# Antibody Fv swaps against a Leptospira interrogans serine acetyltransferase domain protein

The target is a serine acetyltransferase domain protein from Leptospira interrogans, possibly a single domain of it.

Target sequence: MYFRKNIIIHPRSTIGYKAEIDDGVIVNIGTQIDHHCKIEKAVTIDPGVTLAGNVLIENFCTIHTRAVIINRIKIGSNSIIGAGTVIIRDVEPNSKVVGVPGKKLRRLFNKLMRSLI

Starting Fv, with heavy (HC) and light (LC) chains each numbered sequentially: VH: EVQLQESGPSLVKPSQTLSLTCSVTGDSITNDYWSWIRKFPGNKLEYMGYISTSGSAIYHPSLKSRISITRDTSKNQHYLQLSSVTTEDTATYYCANYRGRYWGEGTLVTVSA VL: DIVLTQSPATLSVTPGDSVSLSCRASQSILMNLHWYQQKSHESPRLLIKYASDRLSGIPSRFSGSGSGTDFTLSINSVETEDFGMYFCQQSNTNIRTFGGGTKLEIK

Structure prediction before any mutation:
């Protein structure tokens, strides 16, 4: 388990074996980060998120409340995962993803995502 | 500490398949993403592709028709195969982890008749 | 398809000089730019990640700056061990790309 400077981890969060958490990461209340996850710079993880093992979250992502990410998934940099989303495949950089299972949003998203962000 | 070492033939004939092995010590290869990068004469670096923690591979589009990256988790090794090589494939080949913290020493592969 | 253009191609300096190496991206890559050093007969070594974050063990004379399309690696008071190649590399896409490199050589 590795910690870097300027990391905030709120109560009831769990950090798994050999998880790596980089600078500027915020882990909000009740979030579970399983073994070998790698959380890159300035990622914000909202309350109640579950990351399975070997998840890589690239820099500047926002993972909203109660999202679930299955094992061995990569979330590409600067992506937004909407509240309650279930991610079952890799997410490309600069994506906005919502739903169960997670689906990438387009221009139409602006009206929908305002309540999820 | 994680250490990587490339191995394989240093001379390959045109039209043959270049095959390289990366041996990893210090962690299980199922716990990271592993890349192949090559450096051409003239100091140009090319990112060839990577293999994910799930065993899925992603390739540079220009190489997709002739590249394969695979692994053997029991040997803690991953492999590069590049088919139908030409002299333009002469390069030093490196394995590295996806985030670039750990690199092998590199191996020069010359493609020559 | 993100092209990184490094300049100058060669930089000749005397130890003690301060230098700046440029990397320009063909489109915005936010802060997804990393700097590597490669000395003769060695593997690339990661110096700076995410434009400005120096890795542990890298001397403080190395610093990075920039965002979007324009990035700079600065070396304050070059030392003899600093001569070699410097590459920028972007991670805004899954298949990364490298710049053409800047050779730092003794004058």
């Amino acid at each position: 388990m590795y910690f870097r400077k300027n990391i905030i981890i709120h109560p009831r969060s769990t950090i798994g074996y050999k998880a790596e958490i980089d600078d500027g990461v915020i882990v909000n209340i009740g979030t579970q980060i399983d073994h070998h996850c790698k959380i890159e710079k300035a990622v914000t993880i909202d309350p109640g998120v579950t990351l399975a093992g070997n998840v890589l979250i690239e820099n500047f992502c926002t993972i909203h409340t109660r999202a679930v990410i299955i094992n061995r998934i990569k979330i590409g940099s600067n992506s937004i995962i909407g509240a309650g989303t279930v991610i079952i495949r890799d997410v490309e950089p600069n994506s906005k993803v919502v739903g169960v299972p997670g689906k990438k949003l387009r221009r139409l998203f602006n009206k929908l995502m305002r309540s999820l962000i | 500490e994680v250490q990587l070492q490339e191995s394989g033939p240093s001379l390959v004939k045109p039209s043959q398949t270049l095959s390289l092995t990366c041996s990893v010590t210090g962690d299980s290869i199922t716990n990271d993403y592993w890349s192949w990068i090559r450096k051409f004469p003239g100091n140009k670096l090319e990112y060839m592709g990577y293999i994910s923690t799930s065993g899925s591979a992603i390739y540079h589009p220009s190489l997709k028709s002739r590249i394969s990256i695979t692994r053997d988790t029991s040997k803690n090794q991953h492999y590069l195969q590049l088919s139908s090589v030409t002299t333009e494939d002469t390069a030093t080949y490196y394995c590295a982890n996806y985030r670039g913290r750990y690199w092998g020493e590199g191996t020069l592969v010359t493609v020559s008749a | 398809d993100i092209v990184l253009t490094q300049s100058p191609a060669t930089l000749s300096v005397t130890p003690g000089d301060s230098v700046s190496l440029s990397c320009r991206a063909s489109q915005s890559i936010l802060m997804n730019l990393h700097w590597y050093q490669q000395k003769s007969h060695e593997s690339p070594r990661l110096l700076i990640k995410y434009a400005s974050d120096r890795l542990s063990g890298i001397p403080s004379r190395f610093s990075g700056s920039g965002s979007g399309t324009d990035f700079t690696l600065s070396i304050n008071s070059v030392e003899t061990e600093d001569f070699g190649m410097y590459f920028c590399q972007q991670s805004n896409t899954n298949i990364r790309t490298f710049g053409g490199g800047t050779k730092l050589e003794i004058k």

All structures and outcomes here come from computational prediction, and none is measured in an experiment.

## 1. LC S52V

In the starting design, which serves as the first reference, LC Ser52 of CDR-L2 only grazes target Lys41. Valine is predicted to leave binding essentially unchanged, and the reference stays.

Val52 grazes the same lysine, while HC Asn31 loses a hydrogen bond to target His36. The position probably contributes too little in this setting for the exchange of a hydroxyl for a nonpolar branch to matter.

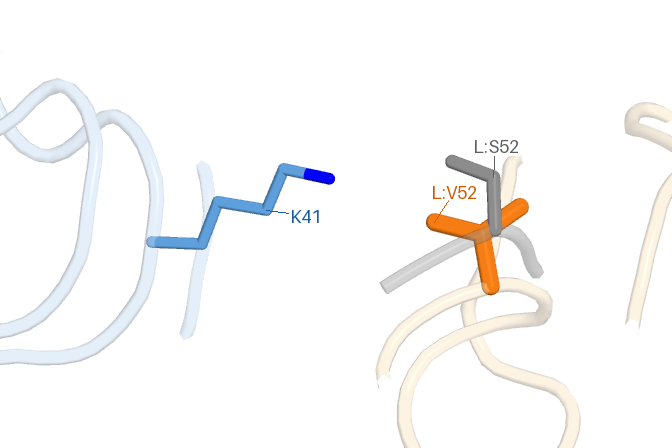
LC S52V beside target Lys41, with the old side chain in gray, the new one in orange and target residues in blue. The close-ups each come from a single predicted structure, whose polar contacts are dashed; only those that persist from model to model count as bonds in the text.

## 2. LC R96Y

LC Arg96, in CDR-L3, forms a salt bridge with target Glu58. Replacing it with tyrosine is expected to reduce affinity sharply, so arginine is kept.

The mutant cannot be placed reliably on the target, leaving its contacts unknown. Tyrosine can donate a hydrogen bond but carries no positive charge, and loss of the ion pair is the likely cost.

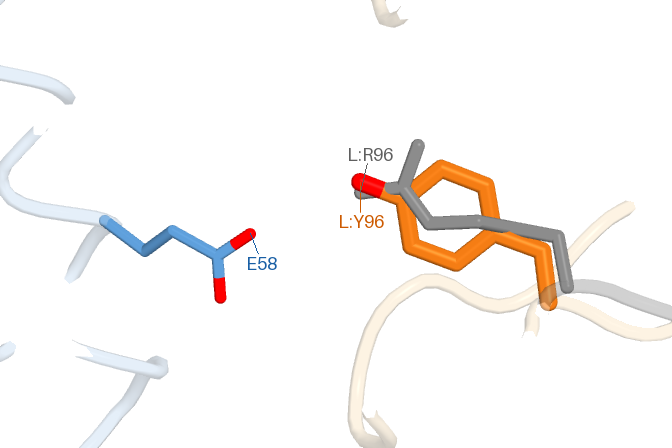
LC R96Y shown with target Glu58.

## 3. LC N94D

This CDR-L3 swap turns the amide of LC Asn94, which hydrogen-bonds to target Lys74, into a carboxylate of similar size. It is predicted to impair binding and is not carried forward.

No dependable pose emerges. An aspartate might have paired with the lysine, so the known contact does not explain the result. One possibility is that the greater cost of stripping water from a charged group outweighs any attraction.

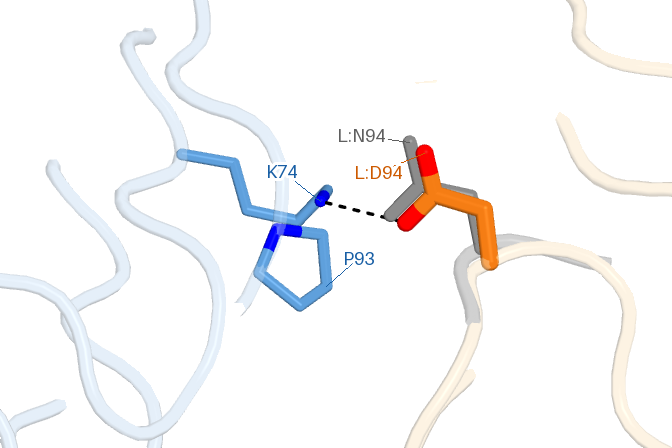
LC N94D near target Lys74 and Pro93.

## 4. LC R96S

Serine now replaces LC Arg96, the salt-bridge partner of target Glu58. The mutant is expected to have reduced affinity, and the reference is unchanged.

Its position on the target is uncertain. Since both a small polar residue and a large aromatic one fall short here, the requirement appears to be positive charge with enough reach to meet the glutamate.

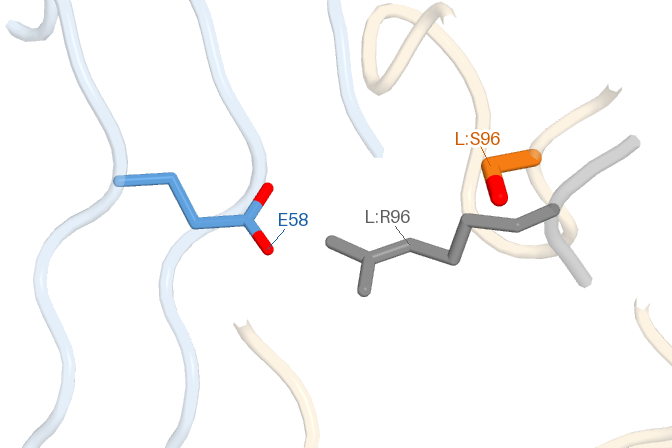
LC R96S shown with target Glu58.

## 5. HC D32Y

HC Asp32 lies in CDR-H1, in marginal contact with target Lys38. Tyrosine at this position is predicted to impair binding, so aspartate remains.

The mutant has no well-defined binding mode, and so faint an original contact explains little. The aspartate may attract the lysine from a distance, or the bulky ring may disturb the loop.

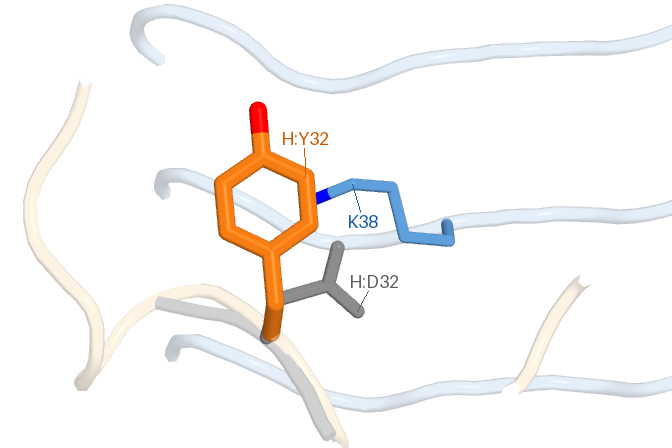
HC D32Y beside target Lys38.

## 6. LC K49Y

LC Lys49, a framework residue just before CDR-L2, forms a salt bridge with target Asp22 but also lies close to the like charge of target Arg4. A large reduction in affinity is expected from the swap to tyrosine, and lysine is retained.

The modelled complex is too uncertain to yield new contacts. A neutral ring removes both the attraction and the repulsion, and the outcome suggests that the salt bridge matters more.

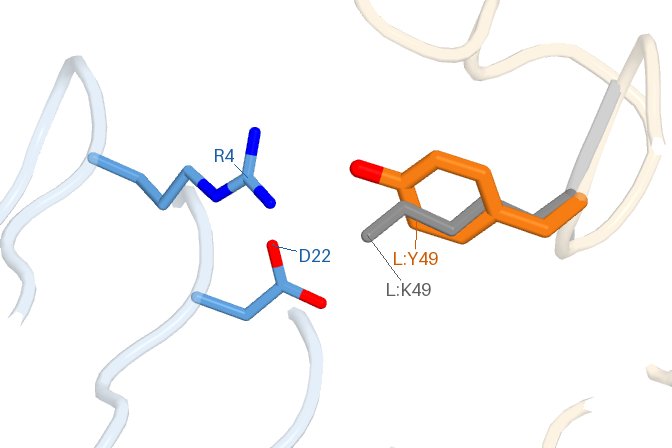
LC K49Y laid onto the reference pose, with target Arg4 and Asp22.

## 7. HC R99N

From CDR-H3, HC Arg99 forms salt bridges with target Glu20 and Glu40 and rests against target Lys38. Asparagine is predicted to impair binding, which leaves the reference in place.

No trustworthy placement is found. Arginine's broad, charged guanidinium group can engage both carboxylates, a role that a short neutral amide probably cannot fill.

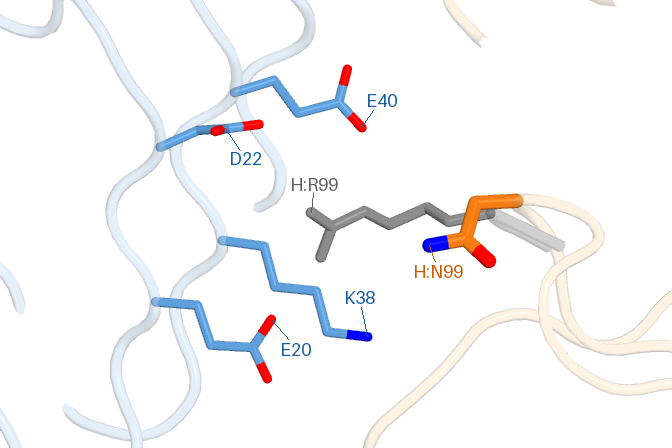
HC R99N among target Glu20, Asp22, Lys38 and Glu40.

## 8. HC T53E / LC T93F

HC Thr53, in CDR-H2, lies against target Arg72 and shares a backbone hydrogen bond with it. LC Thr93, in CDR-L3, merely brushes target Pro93. Together, the swaps to glutamate and phenylalanine are expected to reduce affinity, and neither is kept.

The pose is unresolved, so there is no evidence for a new ion pair with the arginine or for ring packing against the proline. Either larger side chain could crowd the interface, and their effects cannot be separated.

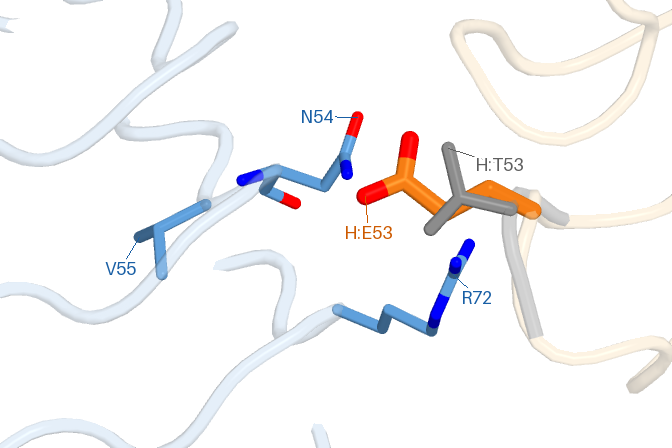
HC T53E near target Asn54, Val55 and Arg72.

## 9. LC S52E/R96P

Glutamate replaces LC Ser52, which grazes target Lys41, and proline replaces LC Arg96, which pairs with target Glu58. The combination is predicted to impair binding severely and is set aside.

No reliable arrangement is obtained. Loss of the salt bridge would fit the earlier Arg96 mutants, and proline may also distort CDR-L3. However, neither swap is tested alone, so the share of each is unknown.

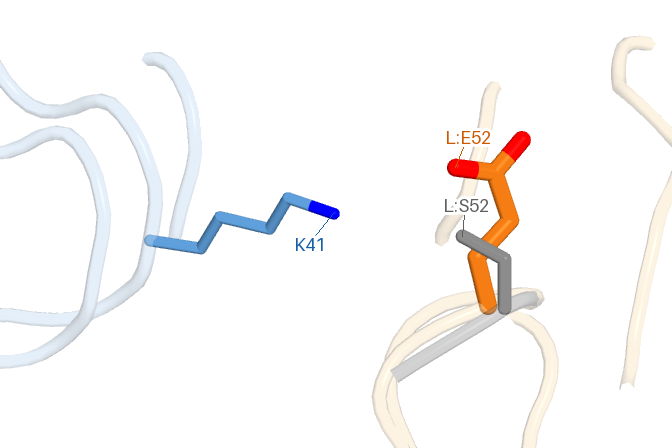
LC S52E laid onto the reference pose, beside target Lys41.

## 10. HC T53S / LC L30N

HC Thr53, with its packing and backbone hydrogen bond to target Arg72, becomes serine. LC Leu30, which leans on target Asn78 from CDR-L1, becomes asparagine. This mutant is expected to enhance affinity and becomes the reference.

HC Ser53 only lightly touches target Asn54 and Arg72, and LC Asn30 is similarly loose against target Asn78 and Asn94. These sparser contacts do not account for the gain. Smaller polar side chains may settle more easily against such polar loops, but neither swap can be credited individually.

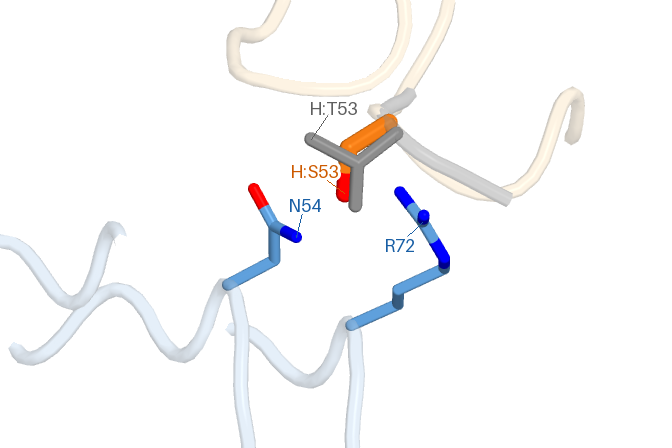
HC T53S near target Asn54 and Arg72.

## 11. HC Y33E

The ring of HC Tyr33, in CDR-H1, packs against target Lys74. With glutamate in its place, affinity is expected to fall steeply, so tyrosine stays.

The mutant lacks a credible pose. An aromatic face can cover the hydrocarbon stem of a lysine, and a complementary charge seems a poor substitute for that packing. The carboxylate might also be repelled by target Asp90.

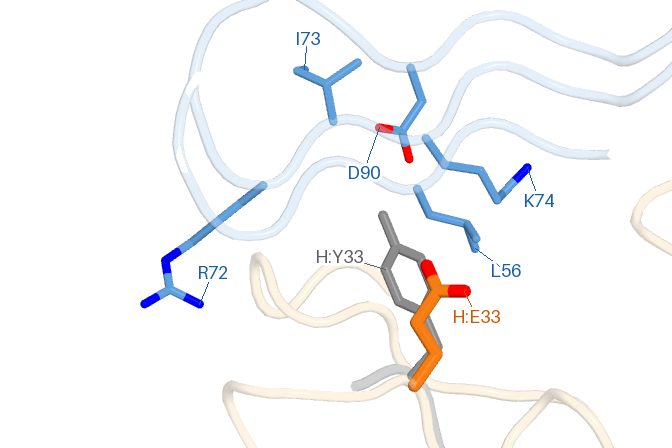
HC Y33E laid onto the reference pose, with target Leu56, Arg72, Ile73, Lys74 and Asp90.

## 12. LC N30D

The recently introduced LC Asn30 makes only glancing contact with target Asn78 and Asn94. Converting it to aspartate is predicted to impair binding greatly, and asparagine is retained.

The placement is again uncertain, and the light contacts alone do not explain so large an effect. Because shape hardly changes, the likely cause is the added negative charge or the loss of the amide's hydrogen-bond donor.

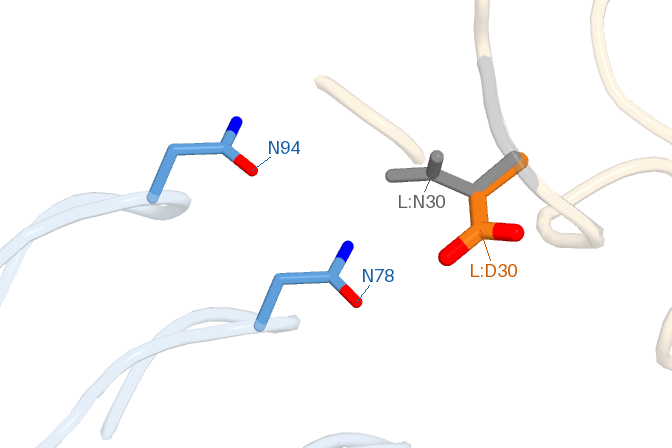
LC N30D laid onto the reference pose, near target Asn78 and Asn94.

## 13. LC Y50S

LC Tyr50, in CDR-L2, hydrogen-bonds to target Glu40 and packs against both that residue and target Asn59. Trimming it to serine is predicted to improve binding, and the mutant takes over as the reference.

Ser50 sits against target Lys41, shares a backbone hydrogen bond with it, and also hydrogen-bonds to target Asn59. Nearby, LC Ser52 gains its own hydrogen bond to the lysine. Removing the ring probably lets the loop settle closer, forming polar contacts that outweigh those lost.

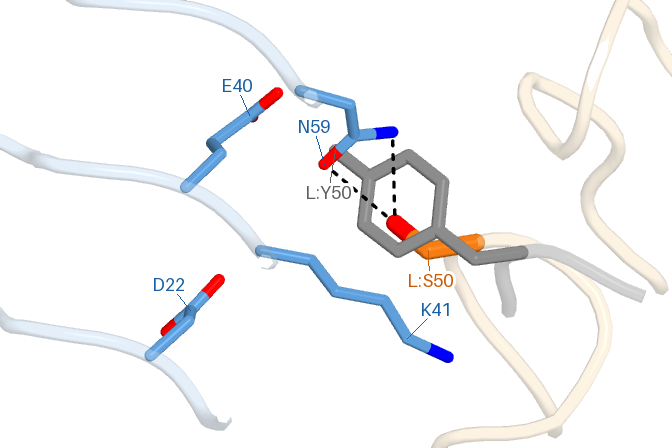
LC Y50S among target Asp22, Glu40, Lys41 and Asn59.

## 14. LC S52N

LC Ser52, now hydrogen-bonded to target Lys41, is swapped for asparagine. Enhanced affinity is expected, making this mutant the new reference.

Asn52 keeps the hydrogen bond, while LC Asp53 no longer packs against the lysine. The contacts offer no clear explanation, although the longer amide may meet the lysine at a better angle. The earlier valine swap was made with LC Tyr50 present and this bond absent, so the two results are not directly comparable.

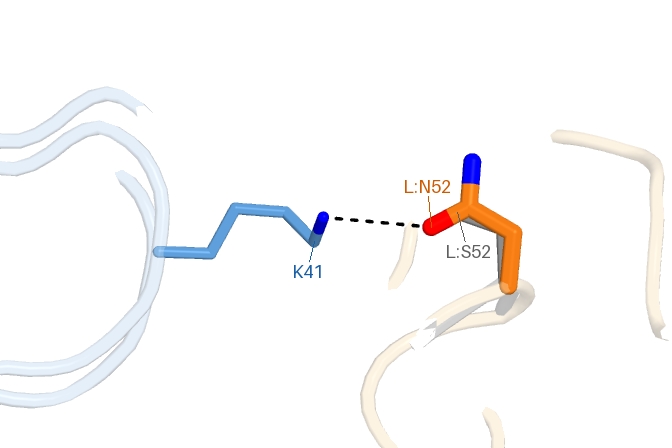
LC S52N beside target Lys41.

## 15. HC R101Y / LC S50Y

Tyrosine replaces HC Arg101, a CDR-H3 residue with no persistent target contact. It also returns in place of LC Ser50, which lies against target Lys41 and hydrogen-bonds to target Asn59. The pair is predicted to impair binding, so the reference stands.

HC Tyr101 just brushes target Glu40. LC Tyr50 hydrogen-bonds to that glutamate and packs against it and target Lys41 and Asn59. HC Asn31 gains a backbone hydrogen bond to target Lys38, and HC Ser54 meets target Arg72. In exchange, HC Thr30 loses a hydrogen bond to that arginine, while LC Met31 loses its packing and LC Asp53 its salt bridge with target Lys41.

These shifts suggest a less favorable seating of the Fv. That agrees with the earlier benefit of LC Y50S, though HC R101Y may also contribute.

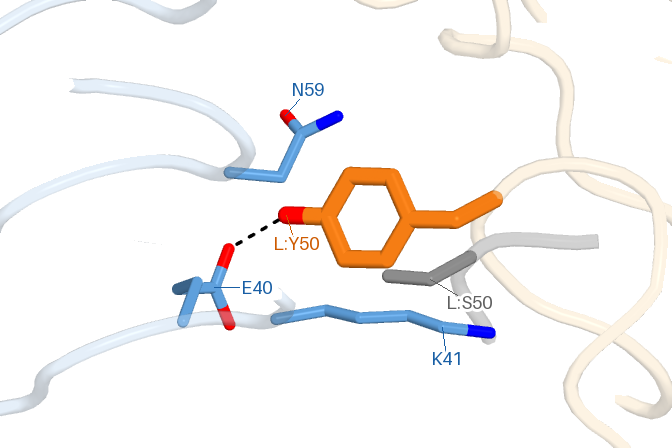
LC S50Y with target Glu40, Lys41 and Asn59.

## 16. HC R99N

In the current reference, HC Arg99 still bridges target Glu20 and Glu40. It also packs against target Leu56 and Lys38, despite the lysine's like charge. Here the swap to asparagine is expected to reduce affinity markedly, and arginine is kept.

Once more, no convincing pose results. Asparagine offers neither the charge nor the long stem for packing, which probably explains why it fares poorly in both backgrounds.

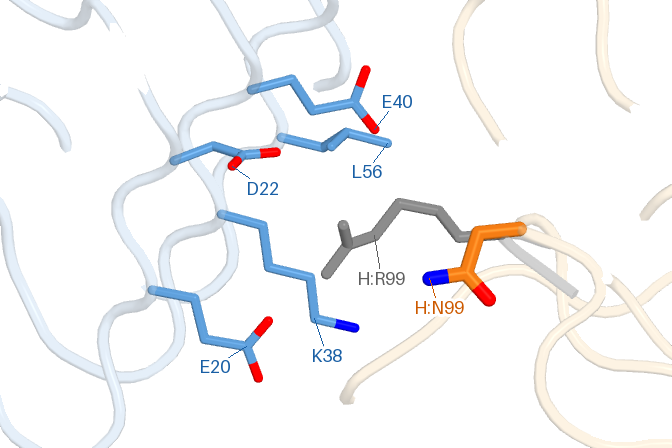
HC R99N among target Glu20, Asp22, Lys38, Glu40 and Leu56.

## Final design

The best design is mutant 14, which carries HC T53S and LC L30N/Y50S/S52N. It is predicted to improve binding greatly over the start, with moderate confidence in the modelled interface.

Final sequences: VH: EVQLQESGPSLVKPSQTLSLTCSVTGDSITNDYWSWIRKFPGNKLEYMGYISSSGSAIYHPSLKSRISITRDTSKNQHYLQLSSVTTEDTATYYCANYRGRYWGEGTLVTVSA VL: DIVLTQSPATLSVTPGDSVSLSCRASQSINMNLHWYQQKSHESPRLLIKSANDRLSGIPSRFSGSGSGTDFTLSINSVETEDFGMYFCQQSNTNIRTFGGGTKLEIK

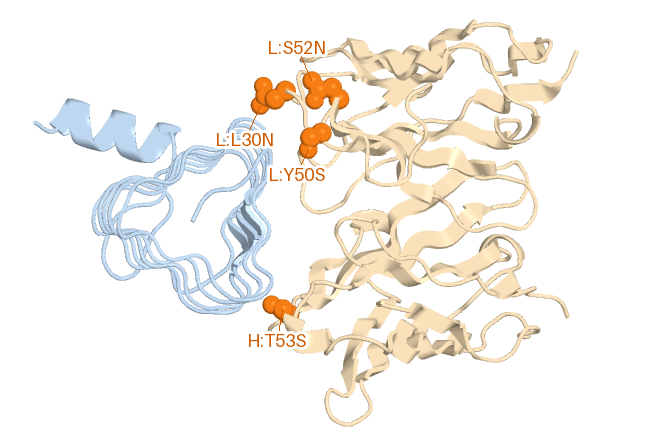
The whole final complex, with the target in pale blue, the Fv in pale orange and side chains that differ from the start as orange spheres.

## What the predictions favor

The predictions favor long, positively charged side chains facing the target's acidic residues: HC Arg99 for Glu20 and Glu40, LC Arg96 for Glu58, and LC Lys49 for Asp22. They also favor an aromatic ring at HC position 33. In the final model, this tyrosine packs against target Lys74 and Asp90 and hydrogen-bonds to that aspartate and the target backbone.

Elsewhere, compact neutral polar residues are preferred. LC Ser50 and Asn52 engage target Lys41 and Asn59, LC Asn94 bonds to target Lys74, and LC Asn30 now bonds to target Asn78. HC Ser53 fits against target Arg72, although its benefit is seen only together with LC L30N.

The swaps to avoid are those that neutralize the basic anchors, put tyrosine at HC position 32 or restore bulk at LC position 50. Acidic residues at HC position 33 and LC positions 30 and 94 are also predicted to impair binding, even where a target lysine lies within reach.